Scientist: A histidine sits among the strands of our target, a DUF3168 domain-containing protein from Hyphomicrobiales, flanked by an aspartate and an arginine. The binder facing it is a nanobody, numbered sequentially along its chain.

The target sequence: MADPAIISGNQAADVSSSSPTSRLVAGVVAVLEAEMTREFYVGPMPDKPADFDLGEREGAVLVHYRSGKGMGVDADADQQRELTIDVHLRLRGLAGRFGVAVQLDAVMGSLLGRQIQGSTRFRYGGDQFVQERDGIWDHVVTFTTTQPAVARRHPDWRPY

The starting nanobody: QVQLQESGGGLVQAGGSLRLSCAASGGVFPYMDIAWFRQAPGKAREFAAGIEYLNGRIDYEDSVKGRFTISRDNAKNTMYLQMNSLKPEDTAVYYCAAGYAFRVGSIKNPKDLDYWGKGTQVTVSS

The two are predicted to dock like this:
């Protein structure tokens, strides 16, 4: 009795580039990669941070989507999300051209007030020293932004 | 600096349940791998359960799997261990532990975890 052949194959099948959260993280990485010097590795936070090795780089800038919080609600798909993005700095020192202070300011100058992948302007959420071990200094800079939350549409979904 | 404080320990009959809590202060808990360890009298401290920071991956020591449930509430900077179907061999001091993910090669290795609570006693009578 069901008619399974009615669904449009092209529109239903392609969801690979539709992740707003994934695109936001990639966008932040792209901005930082373009703005930071080539002595730095820039990328998303690896799944196993303890295996990350600076190698010959002067430091690393690692982007991690930490959380999202619902804001304002619309019956359909217009809910907003406040997103928290952590930018981890792994550096070989506090001072000098490649030190924490200079790199913190570089990250701030690259992201504060910027709109990325349709977000609102990034706002400073704080920063803090996390640890120093074996000459490696870890610091986290946090930003917040907002994006629309988008409801997934299924063939039987109705807006109301 | 991160400080950890456990609560919820006590005496319970075999087959009973307890819920341990670990409250963190000092501001970096969201970036930490977190774990519960336990130490029975005369034994080494051993891993019981843990949560990795980035992916939320949970791991359990084999003897507690299916009976213990670890969870976390980042808004409250608190980790929990729900312990069901308790056995006398679960008697131990339970420790909350945490470490920054870049420092933690394995959440099962106590040397990788920089921050520790004072422990809470769990005693399971037969």
């Amino acid at each position: 009795m069901a008619d399974p052949a009615i669904i449009s194959g092209n529109q239903a099948a392609d969801v690979s580039s539709s992740s707003p959260t994934s695109r936001l993280v990639a966008g932040v990485v792209a901005v930082l990669e373009a703005e930071m010097t080539r002595e730095f590795y820039v990328g998303p936070m690896p799944d196993k941070p303890a295996d990350f090795d600076l190698g010959e780089r002067e430091g690393a800038v690692l982007v991690h989507y930490r959380s999202g919080k619902g804001m304002g609600v619309d019956a359909d798909a217009d809910q907003q999300r406040e997103l928290t993005i952590d930018v981890h700095l792994r550096l070989r020192g506090l001072a000098g051209r490649f030190g924490v202070a200079v790199q913190l300011d570089a990250v701030m100058g690259s992201l504060l007030g910027r709109q990325i992948q349709g977000s609102t302007r990034f706002r400073y959420g704080g920063d803090q020293f996390v640890q120093e071990r074996d000459g490696i200094w870890d610091h986290v800079v946090t930003f917040t932004t907002t994006q629309p939350a988008v409801a997934r549409r299924h063939p039987d979904w109705r807006p109301y | 600096q991160v400080q950890l404080q456990e609560s919820g320990g006590g005496l319970v009959q075999a087959g009973g349940s307890l819920r341990l809590s670990c409250a963190a202060s000092g501001g970096v808990f969201p970036y930490m791998d977190i774990a519960w360890f336990r130490q029975a009298p005369g034994k080494a401290r051993e891993f019981a359960a843990g949560i990795e920071y980035l992916n939320g991956r949970i791991d359990y020591e084999d003897s507690v799997k299916g009976r213990f449930t670890i969870s976390r509430d980042n808004a409250k900077n608190t980790m929990y261990l729900q312990m069901n179907s308790l056995k006398p061999e679960d008697t131990a001091v339970y420790y909350c532990a945490a470490g920054y993910a870049f420092r933690v090669g394995s959440i099962k290795n106590p040397k990788d975890l920089d921050y520790w609570g004072k422990g809470t006693q769990v005693t399971v009578s037969s």

Colleague: The structures are computed rather than measured, as is every verdict on whether a swap helps, harms or leaves binding alone.

Scientist: What does p.Val28Leu do in CDR1?

Colleague: It comes out far behind the start in the prediction. Valine rests against target Gln128, and the longer leucine may not fit, though the mutant has no reliable placement to confirm that.

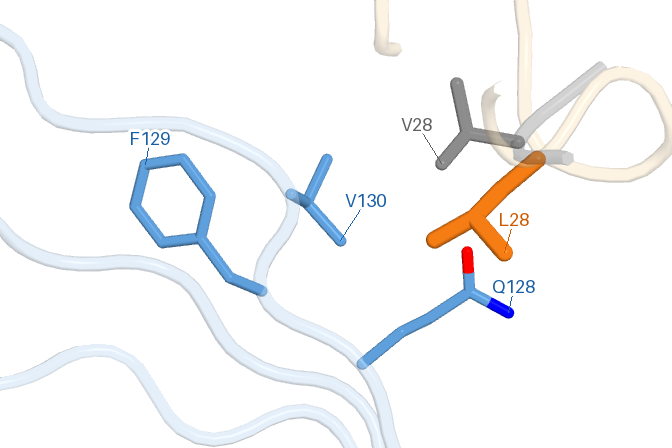
The p.Val28Leu swap overlaid on the earlier pose, with the old side chain gray, the new orange, and target Gln128, Phe129 and Val130 blue. Dashes in these pictures mark polar contacts in a single prediction; the discussion ignores those that don't recur across predictions.

Scientist: And p.Leu54Pro in CDR2, with p.Tyr100Arg and p.Ala101Ile in CDR3?

Colleague: That mutant is less likely to bind, by the model. Originally, leucine and alanine meet target Pro49, while tyrosine hydrogen-bonds to target His88. The new arrangement is uncertain, and no swap can be blamed alone.

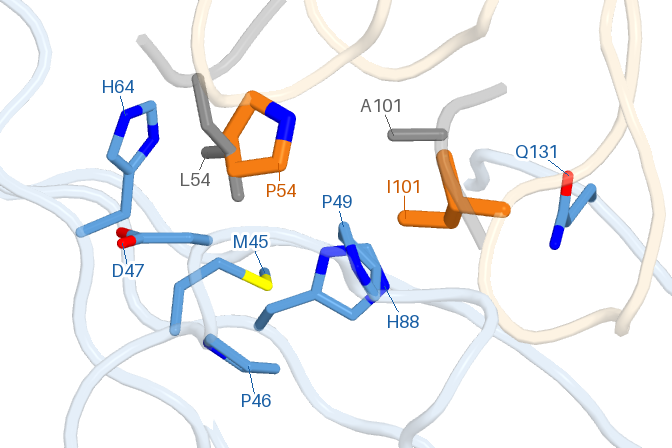
The p.Leu54Pro and p.Ala101Ile swaps near target Met45, Pro49 and His64.

Scientist: What about p.Phe102Tyr in CDR3?

Colleague: It falls far behind in the prediction. Phenylalanine nestles among target Met45, Pro49, Phe52, Leu62 and Arg90. The mutant cannot be placed dependably, but a hydroxyl may be costly to bury in that largely greasy pocket.

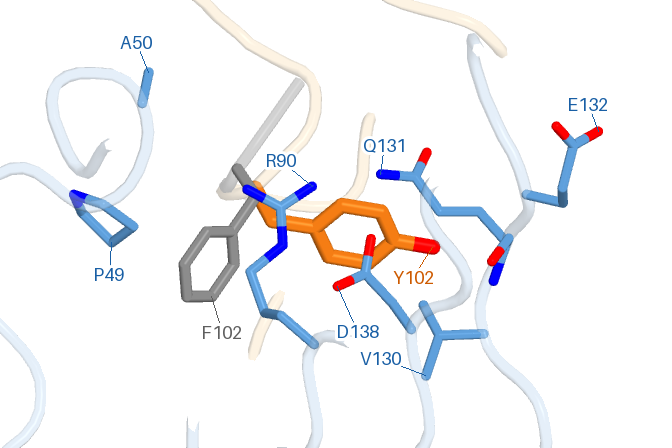
The p.Phe102Tyr swap on the earlier pose, near target Pro49, Ala50 and Arg90.

Scientist: How does p.Asn55Lys fare in CDR2?

Colleague: It comes out ahead in the prediction and becomes the working design. Asparagine has no lasting contact, whereas lysine grazes target Asp47, perhaps attracted by its negative charge. Binder Tyr53 also gains a hydrogen bond to target Asp86 and contact with His88, so the benefit may be indirect.

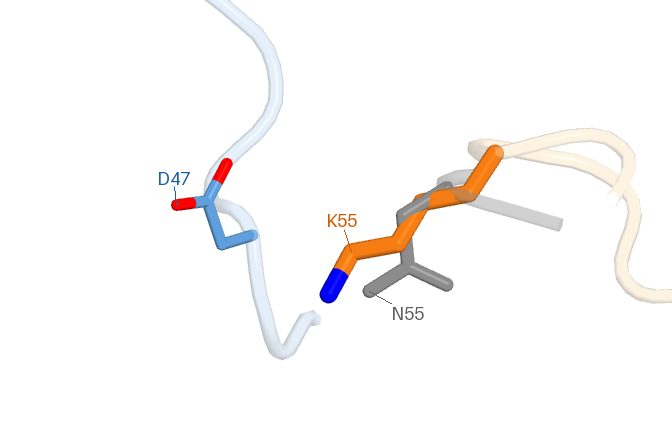
The p.Asn55Lys swap beside target Asp47.

Scientist: What happens with p.Phe102Ile, p.Asp114Trp and p.Tyr115Thr in CDR3?

Colleague: The model makes binding far less likely, and settles on no clear pose. The swaps remove the ring from the pocket, the aspartate's salt bridge to target Arg133, and a tyrosine skimming target Val130 and Gln131. Any of these could matter.

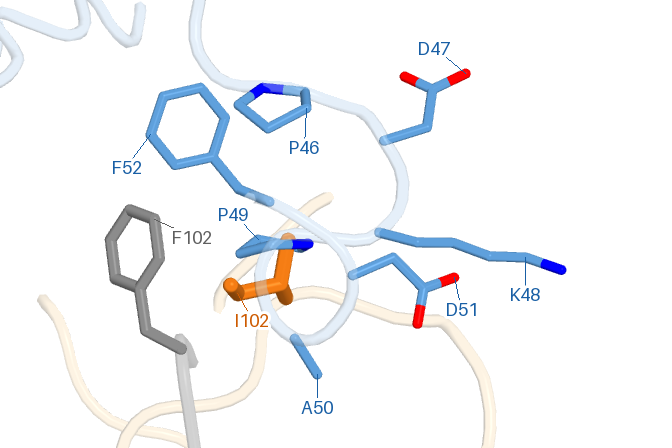
The p.Phe102Ile swap on the earlier pose, near target Pro49 and Phe52.

Scientist: And p.Gly26His in CDR1 with p.Asp114Glu?

Colleague: The pair lands far behind in the prediction, its position unresolved. Glycine only brushes target Gln128. Histidine might crowd that spot, or glutamate, despite keeping the charge, might be too long for the bridge to target Arg133.

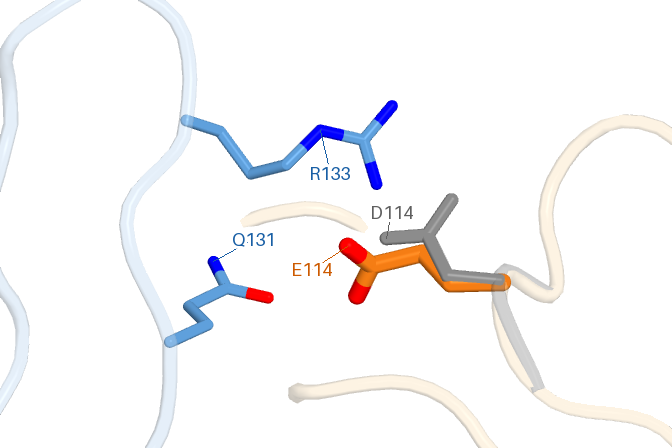
The p.Asp114Glu swap on the earlier pose, near target Gln131 and Arg133.

Scientist: What about p.Phe102Ala alone?

Colleague: It is far less likely to bind, by the model, and has no trustworthy pose. A methyl group would presumably leave the pocket by target Phe52 and Leu62 mostly empty. Together with the tyrosine result, this suggests the pocket needs nonpolar bulk.

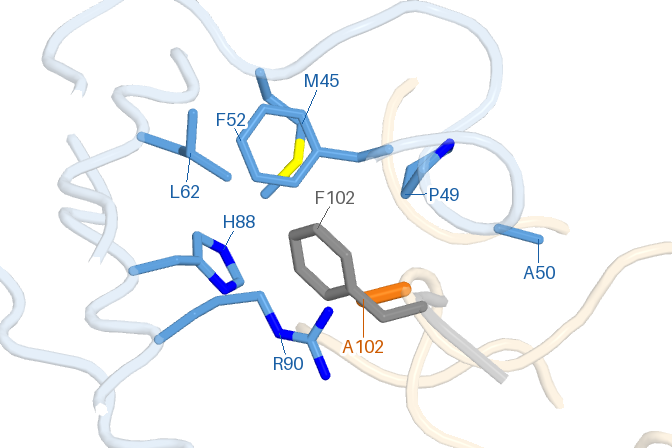
The p.Phe102Ala swap on the earlier pose, among target Met45, Phe52 and Leu62.

Scientist: How does p.Val28Thr compare?

Colleague: It comes out about level in the prediction, so valine stays. Threonine leans on target Val130 instead of Gln128. Its valine-like size and branching may explain why it is tolerated where leucine is not.

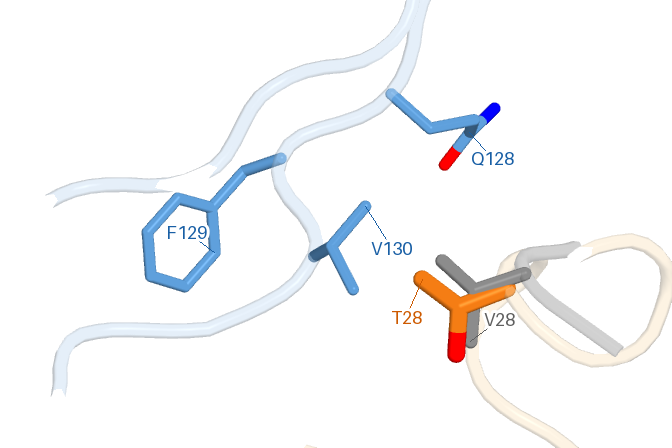
The p.Val28Thr swap beside target Gln128, Phe129 and Val130.

Scientist: And p.Met32Phe in CDR1?

Colleague: The prediction puts it behind. Either side chain just skims target Val130, but contacts shift elsewhere. Binder Tyr31 gains hydrogen bonds to target Arg66 and Asp86, and binder Phe102 a backbone bond to target Ala50. Binder Tyr53, however, loses its hold on target Asp86 and His88, which may outweigh those gains.

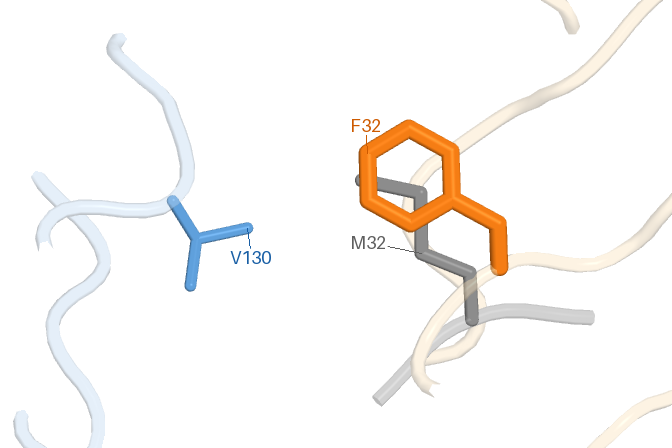
The p.Met32Phe swap beside target Val130.

Scientist: What of p.Tyr53His, p.Leu54Phe and p.Phe102Lys?

Colleague: Binding becomes far less likely, by the model, with no convincing placement. Histidine may not reach the tyrosine's partners, target Asp86 and His88. Phenylalanine may crowd leucine's place by target Met45, Pro49 and His64, and lysine would bring charge into the greasy pocket.

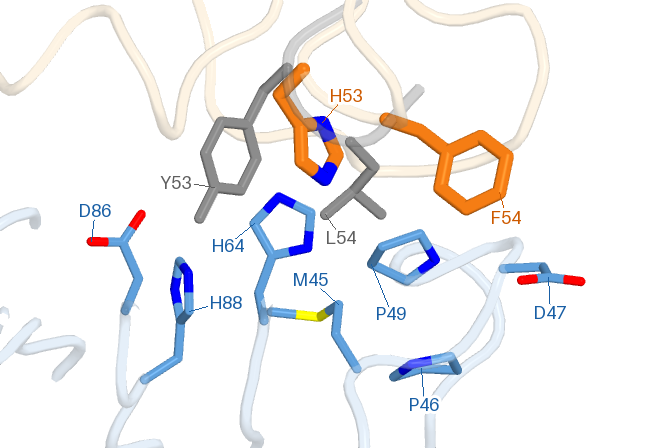
The p.Leu54Phe and p.Tyr53His swaps on the earlier pose, near target Met45, His64 and His88.

Scientist: How about p.Pro30Lys and p.Tyr31Met in CDR1, with p.Tyr100Gln?

Colleague: They trail far behind in the prediction, leaving the new contacts unknown. Proline lies at the edge of target Arg66, which could repel lysine. Both tyrosine rings also go, along with hydrogen bonds from binder Tyr31 to target Thr142 and binder Tyr100 to target His88.

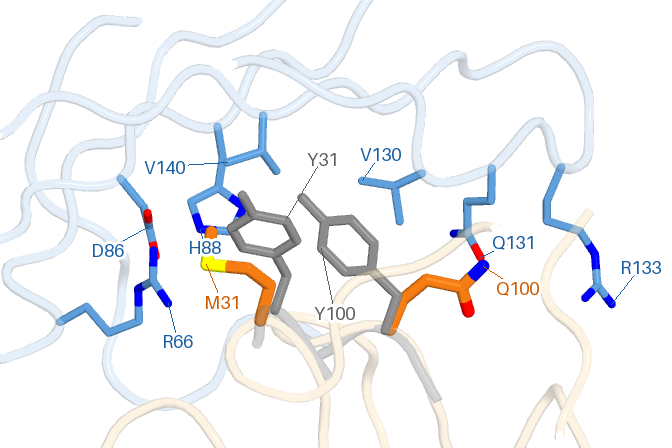
The p.Tyr31Met and p.Tyr100Gln swaps on the earlier pose, near target Asp86, His88 and Val140.

Scientist: And p.Tyr31Leu with p.Tyr100Gln?

Colleague: This mutant is also far behind in the prediction and lacks a firm pose, even with the proline kept. The tyrosines cover strand residues including target Val140, His88 and Val130, so at least one ring probably matters.

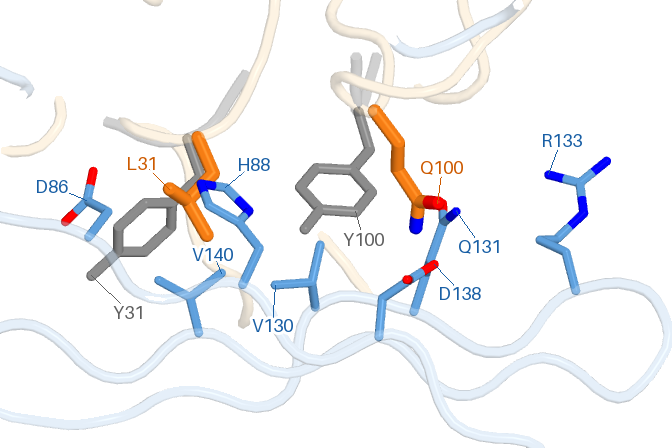
The p.Tyr31Leu and p.Tyr100Gln swaps on the earlier pose, near target His88, Val130 and Val140.

Scientist: What do p.Val28Asn, p.Tyr53Trp and p.Ala101Gly do?

Colleague: By the model, they make binding far less likely, and the geometry is uncertain. Asparagine changes the contact with target Gln128, tryptophan lacks tyrosine's hydroxyl, and glycine removes the methyl against target Pro49. Their effects cannot be separated.

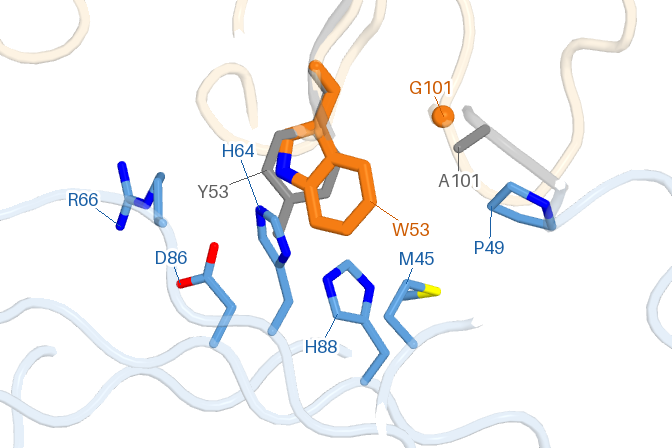
The p.Tyr53Trp and p.Ala101Gly swaps on the earlier pose, near target Pro49, Asp86 and His88.

Scientist: And p.Gly56Asp in CDR2, with p.Ala101Pro and p.Arg103Asp in CDR3?

Colleague: This mutant comes out ahead in the prediction, and all three swaps join the working design. Binder Arg103 puts positive charge beside target Arg133, whereas Asp103 forms a salt bridge there and hydrogen-bonds to target Gln131. Proline keeps the contact with target Pro49 and adds a backbone bond to Ala50. Binder Asp56, like the glycine, finds no regular partner, and binder Val28 loosens from target Gln128. Charge matching and a stiffer loop are plausible causes, but neither is isolated.

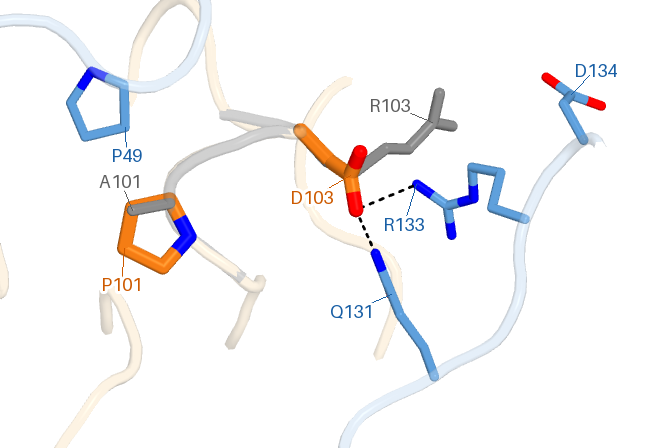
The p.Arg103Asp and p.Ala101Pro swaps near target Pro49, Gln131 and Arg133.

Scientist: What about p.Val28Thr with p.Pro30Glu?

Colleague: The pair is more likely to bind, by the model, and both are kept. Where valine makes only glancing contact, threonine hydrogen-bonds to the backbone of target Phe129 and Val130. Glutamate turns proline's contact with target Arg66 into a salt bridge. Elsewhere, binder Asp103 pairs with target Arg90, and binder Tyr115 bonds to target Gln131. Threonine's earlier level result hints that glutamate matters, but that was in a different background.

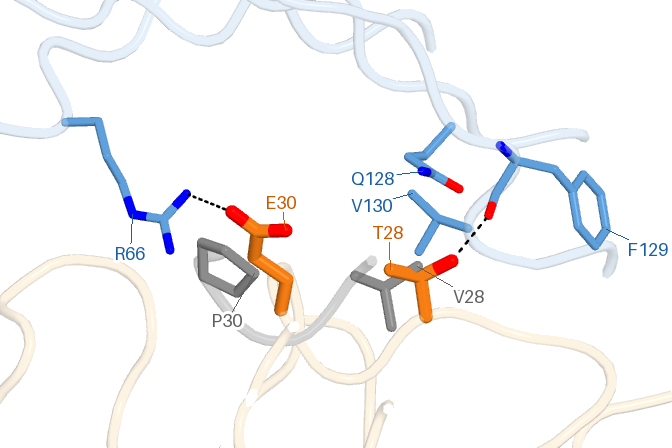
The p.Val28Thr and p.Pro30Glu swaps near target Arg66, Phe129 and Val130.

Scientist: And p.Tyr53Phe with p.Tyr115Phe?

Colleague: They drop far behind in the prediction. Binder Phe53 still lies against target His64 and His88 but cannot hydrogen-bond to Asp86 or His88, while binder Phe115 lets go of target Gln131. Binder Thr28 loses its backbone bonds, and binder Tyr100 trades its bond with target His88 for one with the Val130 backbone. One or both hydroxyls seem to hold the wider interface in register.

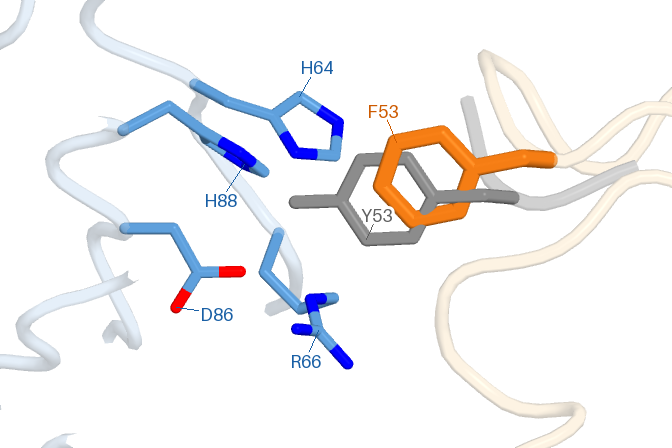
The p.Tyr53Phe swap near target His64, Asp86 and His88.

Scientist: Which design is best overall?

Colleague: The one carrying p.Val28Thr, p.Pro30Glu, p.Asn55Lys, p.Gly56Asp, p.Ala101Pro and p.Arg103Asp. It is far ahead of the start in the prediction, with a confidently modelled interface.

Its sequence: QVQLQESGGGLVQAGGSLRLSCAASGGTFEYMDIAWFRQAPGKAREFAAGIEYLKDRIDYEDSVKGRFTISRDNAKNTMYLQMNSLKPEDTAVYYCAAGYPFDVGSIKNPKDLDYWGKGTQVTVSS

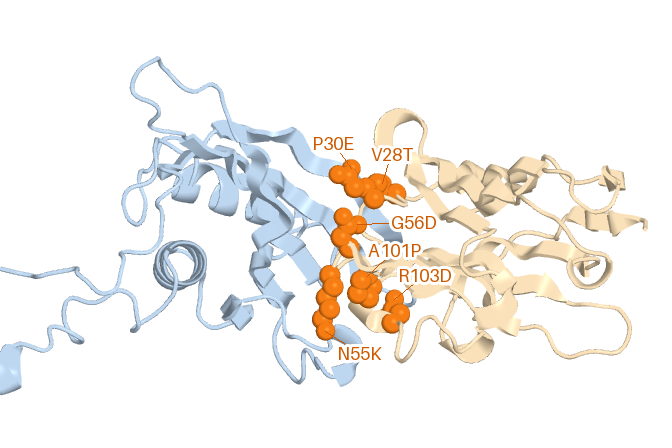
The final complex, with the target pale blue, the binder pale orange and side chains changed from the start as orange spheres.

Scientist: So what does this target want from a binder?

Colleague: The predictions favor an aromatic core, most clearly binder Phe102 in the greasy pocket, with Leu54 and Pro101 against the target's loop. They favor keeping binder tyrosines 31, 53, 100 and 115 along the strands, although that evidence comes from combined swaps. Around the core, they favor acids facing arginines: binder Glu30, Asp103 and Asp114 opposite target Arg66, Arg90 and Arg133, respectively. A compact binder Thr28 suits the target's backbone, and binder Lys55 is preferred near target Asp47. They argue against extra bulk at binder positions 28 and 32, shrinking Phe102 or making it polar, and removing the hydroxyls of Tyr53 and Tyr115 together.